Q: The target is a DUF4371 domain-containing protein from Populus.

Target sequence: MEDQMFQILRLSYDCLDDSGQQCFVYCALFDERHKIVKGVLIESFIKEGIIKEMSRQATLDNGHSILDRLENVCLLERIDGGSVVKMHDLLRDMVIQILDEYSLVTSIFINTIMHNFLNRLS

Starting binder: NPLNTEGLSPKERREDMMLQMMAKETTKTISGMSRKDKIMFIEIAFEEEPRLQNYLLPLYVRLRNQ

This is the structural model for those sequences.
């Protein structure tokens, strides 16, 4: 049962564009397993460079659009009339797996290139 | 359009994201190198993972033309 849910949720994540994926991963790192005010999330996205600054209204509209997409695919839950979101604990576990997978593969790749690069210099 | 992800399967999207992360990390790793060293590092990266050309070729061409 939970394996089937994880597979469905992982597919939802994989279908997001890059900004959606980065915002979702950031929510897991920001969220202390409690409710998060959308305004705080969007300001954090701006501060971390996850979304580009434009005019203030366009930037806020973009941030809300990204959060709406995450909510529509059930990667975030709407609460308190839509002003607050929450991430389910199983989704946090999924984010940890995603980050571990990318970090391991990227590190192996970079180390391989660096080894070959240093050998050619000598 | 070599970077178009429209219509990709979930598996293909994961591979695309992995390649983007490799490209990003490659760019970060070379940031303090000389132009000559950046070019050689990227060439080795292309040898190890040819699909990175879809993500790093613009940077590579810019470095070669400086």
């Amino acid at each position: 049962m939970e394996d089937q849910m994880f597979q469905i949720l992982r597919l939802s994540y994989d279908c997001l564009d890059d900004s959606g994926q980065q915002c979702f991963v950031y929510c897991a790192l920001f969220d202390e397993r409690h409710k998060i005010v959308k305004g705080v999330l969007i300001e954090s996205f701006i501060k971390e460079g996850i979304i580009k600054e434009m005019s203030r209204q366009a930037t806020l509209d973009n941030g809300h659009s990204i959060l709406d997409r995450l909510e529509n695919v059930c990667l975030l839950e709407r609460i308190d009339g839509g002003s607050v979101v929450k991430m389910h604990d199983l989704l946090r576990d999924m984010v940890i797996q995603i980050l571990d997978e990318y970090s391991l593969v990227t590190s192996i790749f970079i180390n391989t290139i660096m080894h070959n690069f240093l050998n050619r210099l000598s | 359009n070599p970077l178009n992800t429209e219509g990709l399967s979930p598996k293909e999207r994961r591979e695309d994201m992995m390649l983007q992360m490799m490209a990003k990390e490659t760019t970060k790793t070379i940031s303090g190198m000389s132009r000559k060293d950046k070019i050689m590092f990227i060439e080795i990266a292309f040898e190890e993972e040819p699909r990175l050309q879809n993500y790093l070729l613009p940077l590579y061409v810019r470095l070669r033309n400086q």

A: The structures and effects on binding described here all come from computation, not experiment.

Q: What does the replacement M17K do to the binder?

A: It is predicted to boost binding, and this candidate becomes the parent. Lysine in the first helix lies against target Y102, as methionine does, and binder R14 gains contact with target R10. Lysine's long stem may preserve the packing while its charge suits nearby target D18.

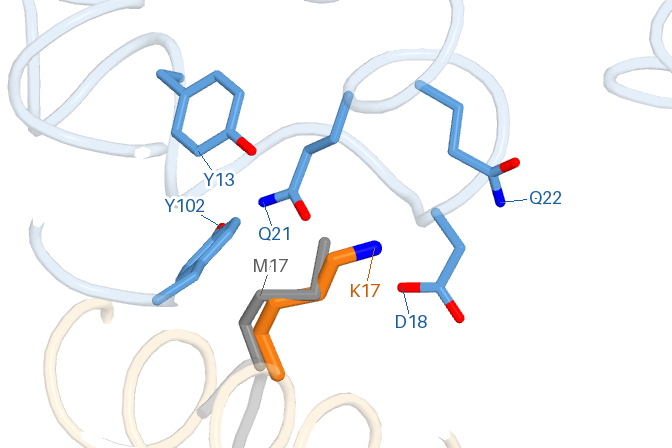
M17K near target D18, Q21 and Y102, with the old side chain gray, the new one orange and target residues blue. Here and below, any dashes link polar atoms that lie close in one sampled model; some don't hold up in repeat predictions, and the text doesn't count them.

Q: What about L3K, in the opening loop?

A: It ranks about level with the parent and is not kept. Leucine touches target L16 and R69, while lysine finds no lasting partner, so those contacts seem dispensable.

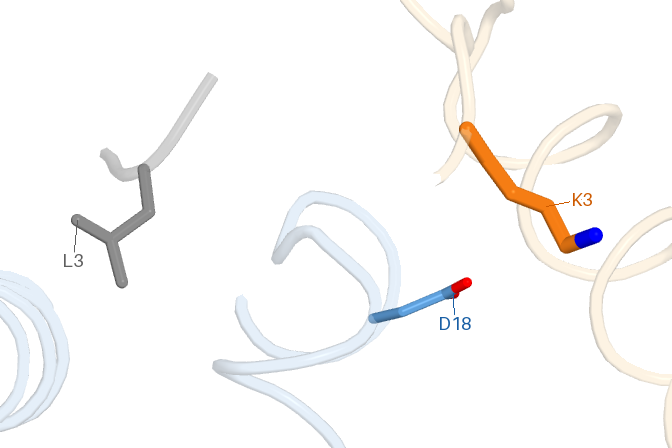
L3K with target D18, the old binder overlaid on the new pose.

Q: And R64K, in the third helix?

A: Affinity is expected to stay much the same, so the parent stands. Both side chains are positive, and neither has a stable contact with the target.

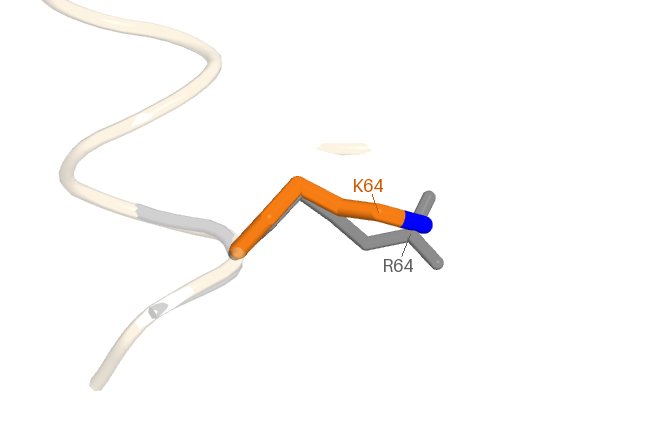
R64K, with no target residue close enough to draw.

Q: How does M33E/E49L fare?

A: The pair ranks lower and is dropped. Both replacements sit in loops. Position 49 meets target F109 either way, but glutamate at 33 loses methionine's contact with target F117. Trading a greasy side chain for a charge beside that ring may be the cost, though neither replacement is isolated.

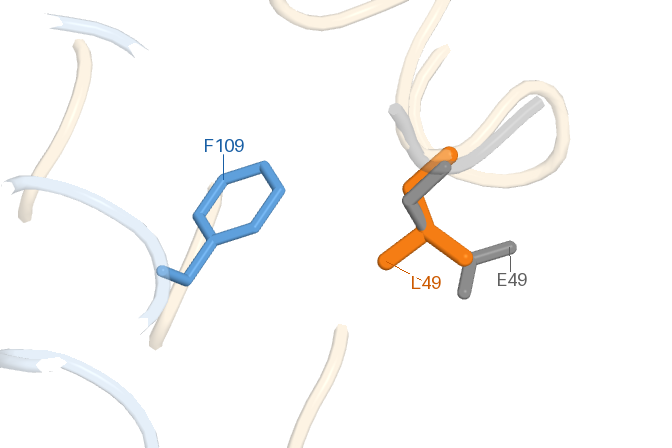
E49L beside target F109.

Q: What happens with L3F/E25K/L52A?

A: This combination is expected to enhance affinity and becomes the parent. F3 lacks leucine's contacts with target L16 and R69, and position 25 rests on target T106 and I110 with either charge. In the third helix, alanine only grazes target F109, which leucine presses against. Binder R13 also reaches target D14. These contacts do not readily explain the gain.

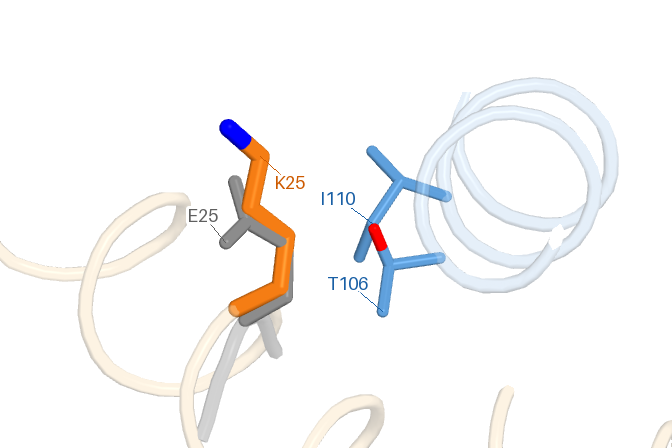
E25K beside target T106 and I110.

Q: What does T26V do in the first helix?

A: Predicted binding is essentially unchanged, and the parent stays. Valine sits more snugly against target F109 and I110 than threonine, and binder Q20 gains a hydrogen bond to target D18, yet the added contacts bring no advantage.

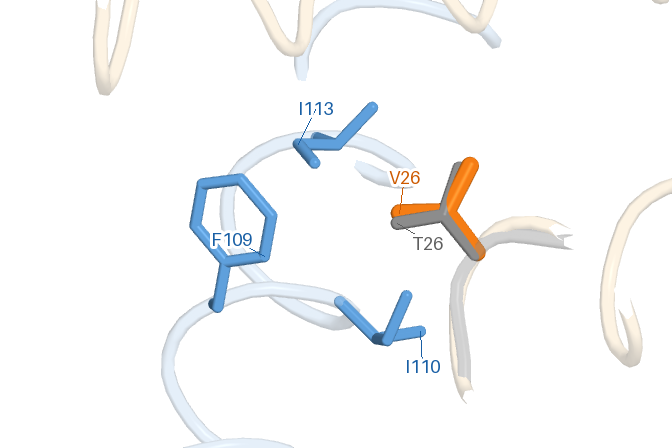
T26V near target F109, I110 and I113.

Q: What if A52L restores the leucine?

A: That is predicted to diminish binding, so alanine stays. Leucine regains fuller contact with target F109, but its bulk may hinder how the helices settle there. This suggests that L52A contributes to the earlier gain.

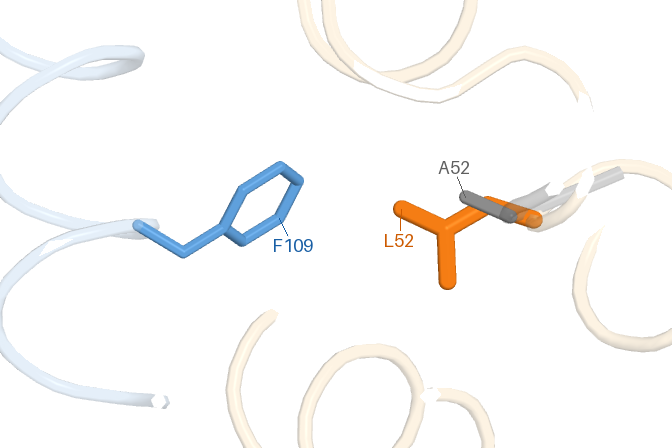
A52L beside target F109.

Q: How about P10A/E48R?

A: It ranks far lower and is discarded. At the start of the first helix, proline nestles against target L11 and C15, whereas alanine only brushes target D14. In the second helix, arginine keeps contact with target T112 and reaches F109, but loses glutamate's hydrogen bond to target N116. Either loss could matter.

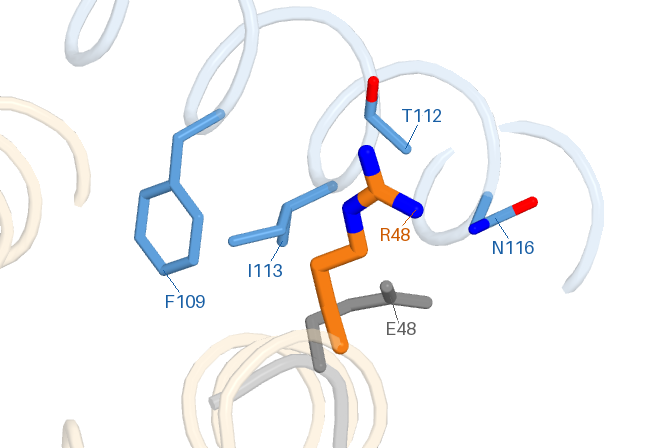
E48R near target F109, T112, I113 and N116.

Q: And M18A/F41I/E48S?

A: Expected affinity is sharply reduced, so the parent stands. In the parent, M18 covers target E101, Y102 and V105, F41 meets target I113, M114 and F117, and E48 bonds to target N116. All three side chains shrink, and the candidate cannot be placed reliably, so its contacts are unknown.

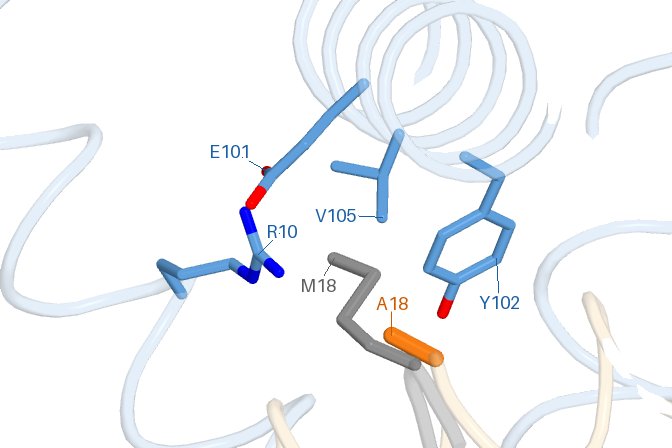
M18A overlaid on the earlier pose, near target R10, E101, Y102 and V105.

Q: What does A45S do in the second helix?

A: It ranks about the same and is not carried forward. Serine is nearly as small as alanine and touches the same target residues, F109 and I113, so there appears to be room for a hydroxyl.

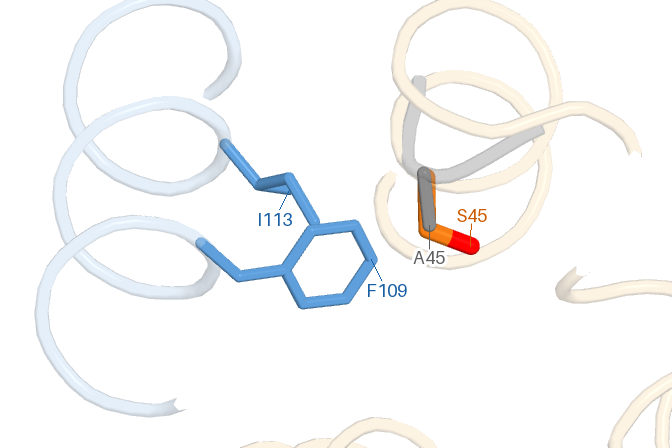
A45S beside target F109 and I113.

Q: What about F41I alone?

A: It is predicted to diminish binding severely and is rejected. No dependable binding arrangement emerges. Isoleucine is hydrophobic too, but probably cannot fill the space that the flat ring occupies against target I113, M114 and F117. This replacement could by itself account for the result of M18A/F41I/E48S.

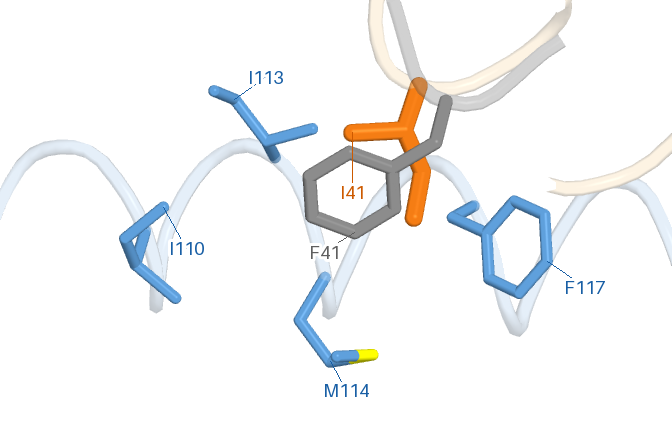
F41I overlaid on the earlier pose, near target I110, I113, M114 and F117.

Q: How does M18H/K25E compare?

A: It ranks higher and becomes the parent. Histidine keeps methionine's contacts with target E101, Y102 and V105 and adds a hydrogen bond to E101. Position 25 returns to glutamate, still against target T106 and I110. Binder R13 also gains hydrogen bonds to the backbone of target D14 and L16. Histidine's polar ring plausibly helps, but the replacements share the credit.

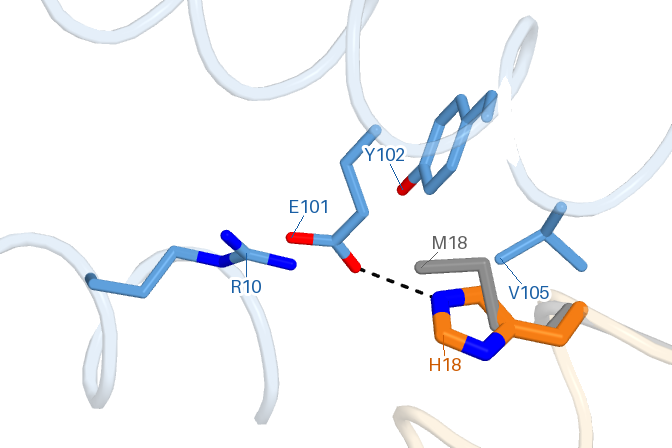
M18H near target R10, E101, Y102 and V105.

Q: What comes of F3Y/R14M/E47K?

A: The candidate is expected to reduce affinity greatly and is dropped. Tyrosine loses the contact that F3 makes with target R69 in this parent. Methionine gives up R14's salt bridge to target D14, and lysine turns E47's salt bridge with target R120 into a meeting of like charges. Binder R13's backbone bonds also disappear. The broken charge pairs are likely causes, though their effects cannot be separated.

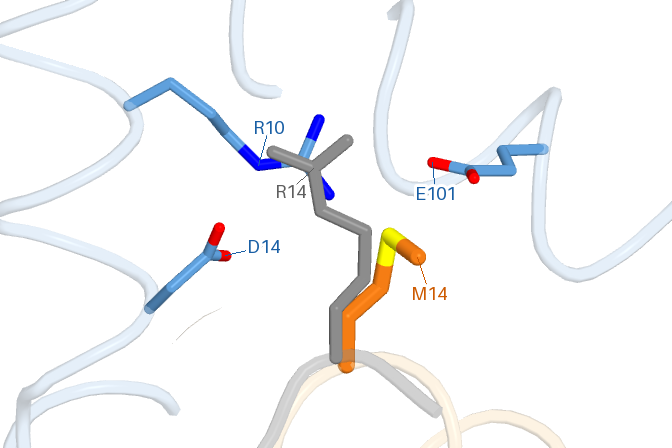
R14M near target R10, D14 and E101.

Q: And H18L?

A: Leucine ranks lower, so histidine stays. It still lies against target Y102 and V105 but cannot hydrogen-bond to target E101, and binder R13 loses its backbone bonds. This supports the idea that position 18 benefits from polarity as well as packing.

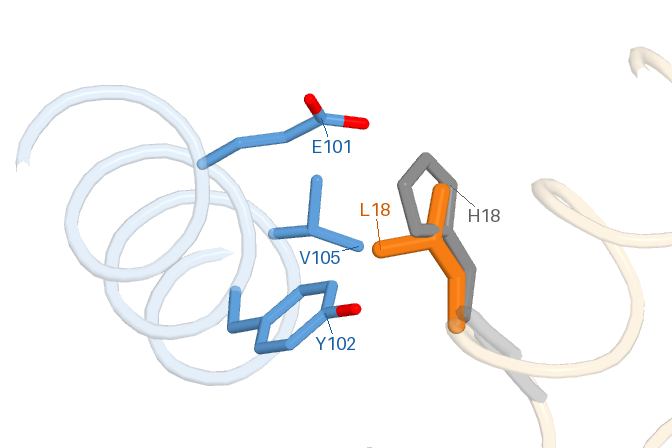
H18L beside target E101, Y102 and V105.

Q: What about F41Y/A45S?

A: Predicted binding is greatly diminished, with no trustworthy placement on the target, and the parent stands. Since A45S alone is neutral in an earlier parent, suspicion falls on tyrosine. Its hydroxyl may crowd the nonpolar patch of target I113, M114 and F117 that phenylalanine covers.

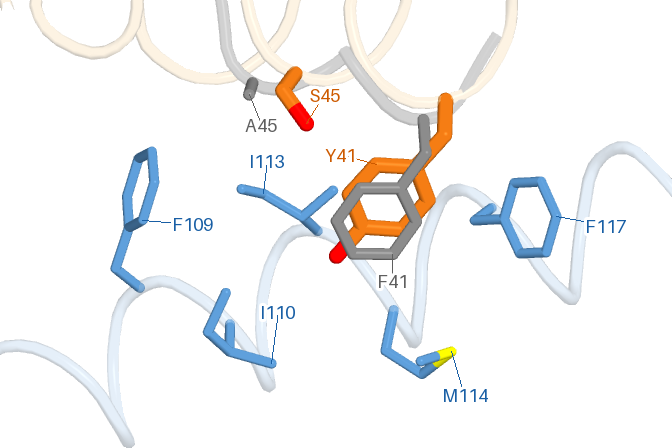
F41Y/A45S overlaid on the earlier pose, near target F109, I110, I113, M114 and F117.

Q: How does N4F/I44A do?

A: It ranks roughly even and is not kept. Position 4, in the opening loop, loses a faint contact with target C15. I44 lies against target I113, N116, F117 and R120, while alanine only skims I113 and R120. Binder E48 gains contact with target F109, but the contacts leave it unclear why losing so much packing is tolerated.

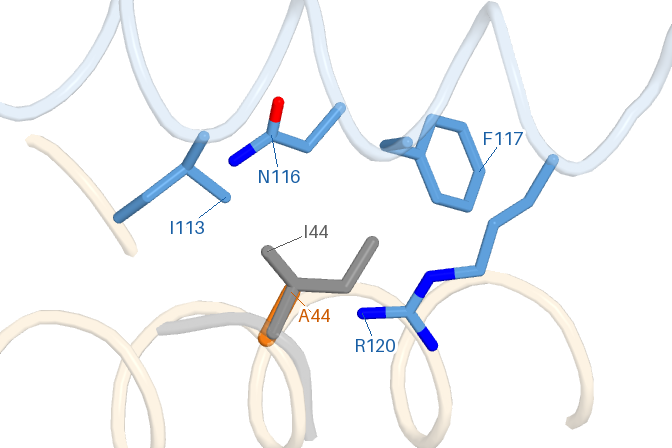
I44A near target I113, N116, F117 and R120.

Q: And N1W/F3H/M22E?

A: Little change in affinity is expected, so the parent stays. The opening loop loses a light touch on target C15 and its contact with target R69. Glutamate at 22 keeps methionine's contacts with target V105 and F109 and adds T106, perhaps using its stem. Binder R13's backbone bonds vanish, as they do with N4F/I44A, so they seem inessential.

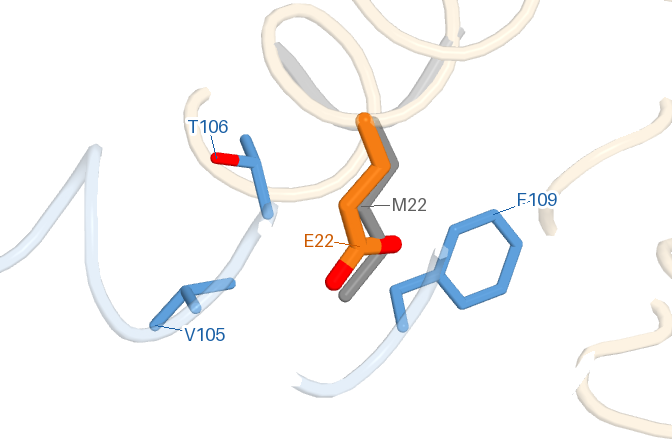
M22E beside target V105, T106 and F109.

Q: Which design is best overall?

A: The parent formed by M18H/K25E, which ranks far higher than the start. Its net replacements are L3F/M17K/M18H/L52A, and in its model K17 also forms a salt bridge with target D18 and a hydrogen bond to target Q21.

Final binder: NPFNTEGLSPKERREDKHLQMMAKETTKTISGMSRKDKIMFIEIAFEEEPRAQNYLLPLYVRLRNQ

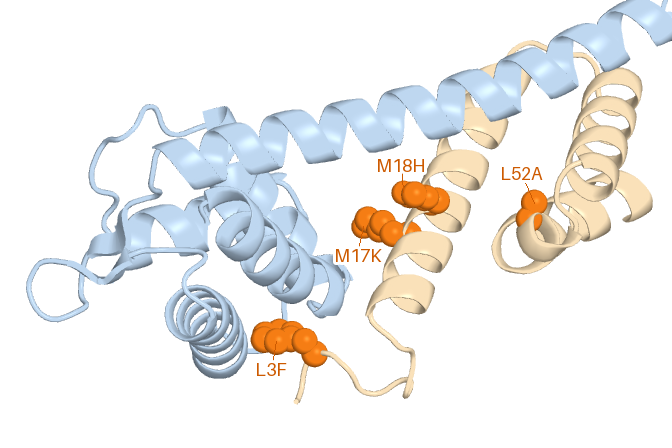
The final complex, with the target pale blue, the binder pale orange and side chains that differ from the start as orange spheres.

Q: What does this target want from a binder?

A: The predictions favor phenylalanine at binder position 41, against target I113, M114 and F117. In the first helix, they favor side chains that combine packing with polar bonding: lysine at 17, by target Y102 and D18, and histidine at 18, by target E101. Near target F109, they prefer alanine to leucine at binder position 52.

With less certainty, because the evidence comes from combined replacements, they favor keeping binder P10 against target L11 and C15, M33 against target F117, R14 paired with target D14, E47 with target R120, and E48 bonded to target N116.

Binder positions 3, 22, 26, 44, 45 and 64 appear more forgiving. The changes to avoid are isoleucine and probably tyrosine at 41, leucine at 18 or 52, and probably any that break the charge pairs. Extra contact alone does not reliably improve predicted binding.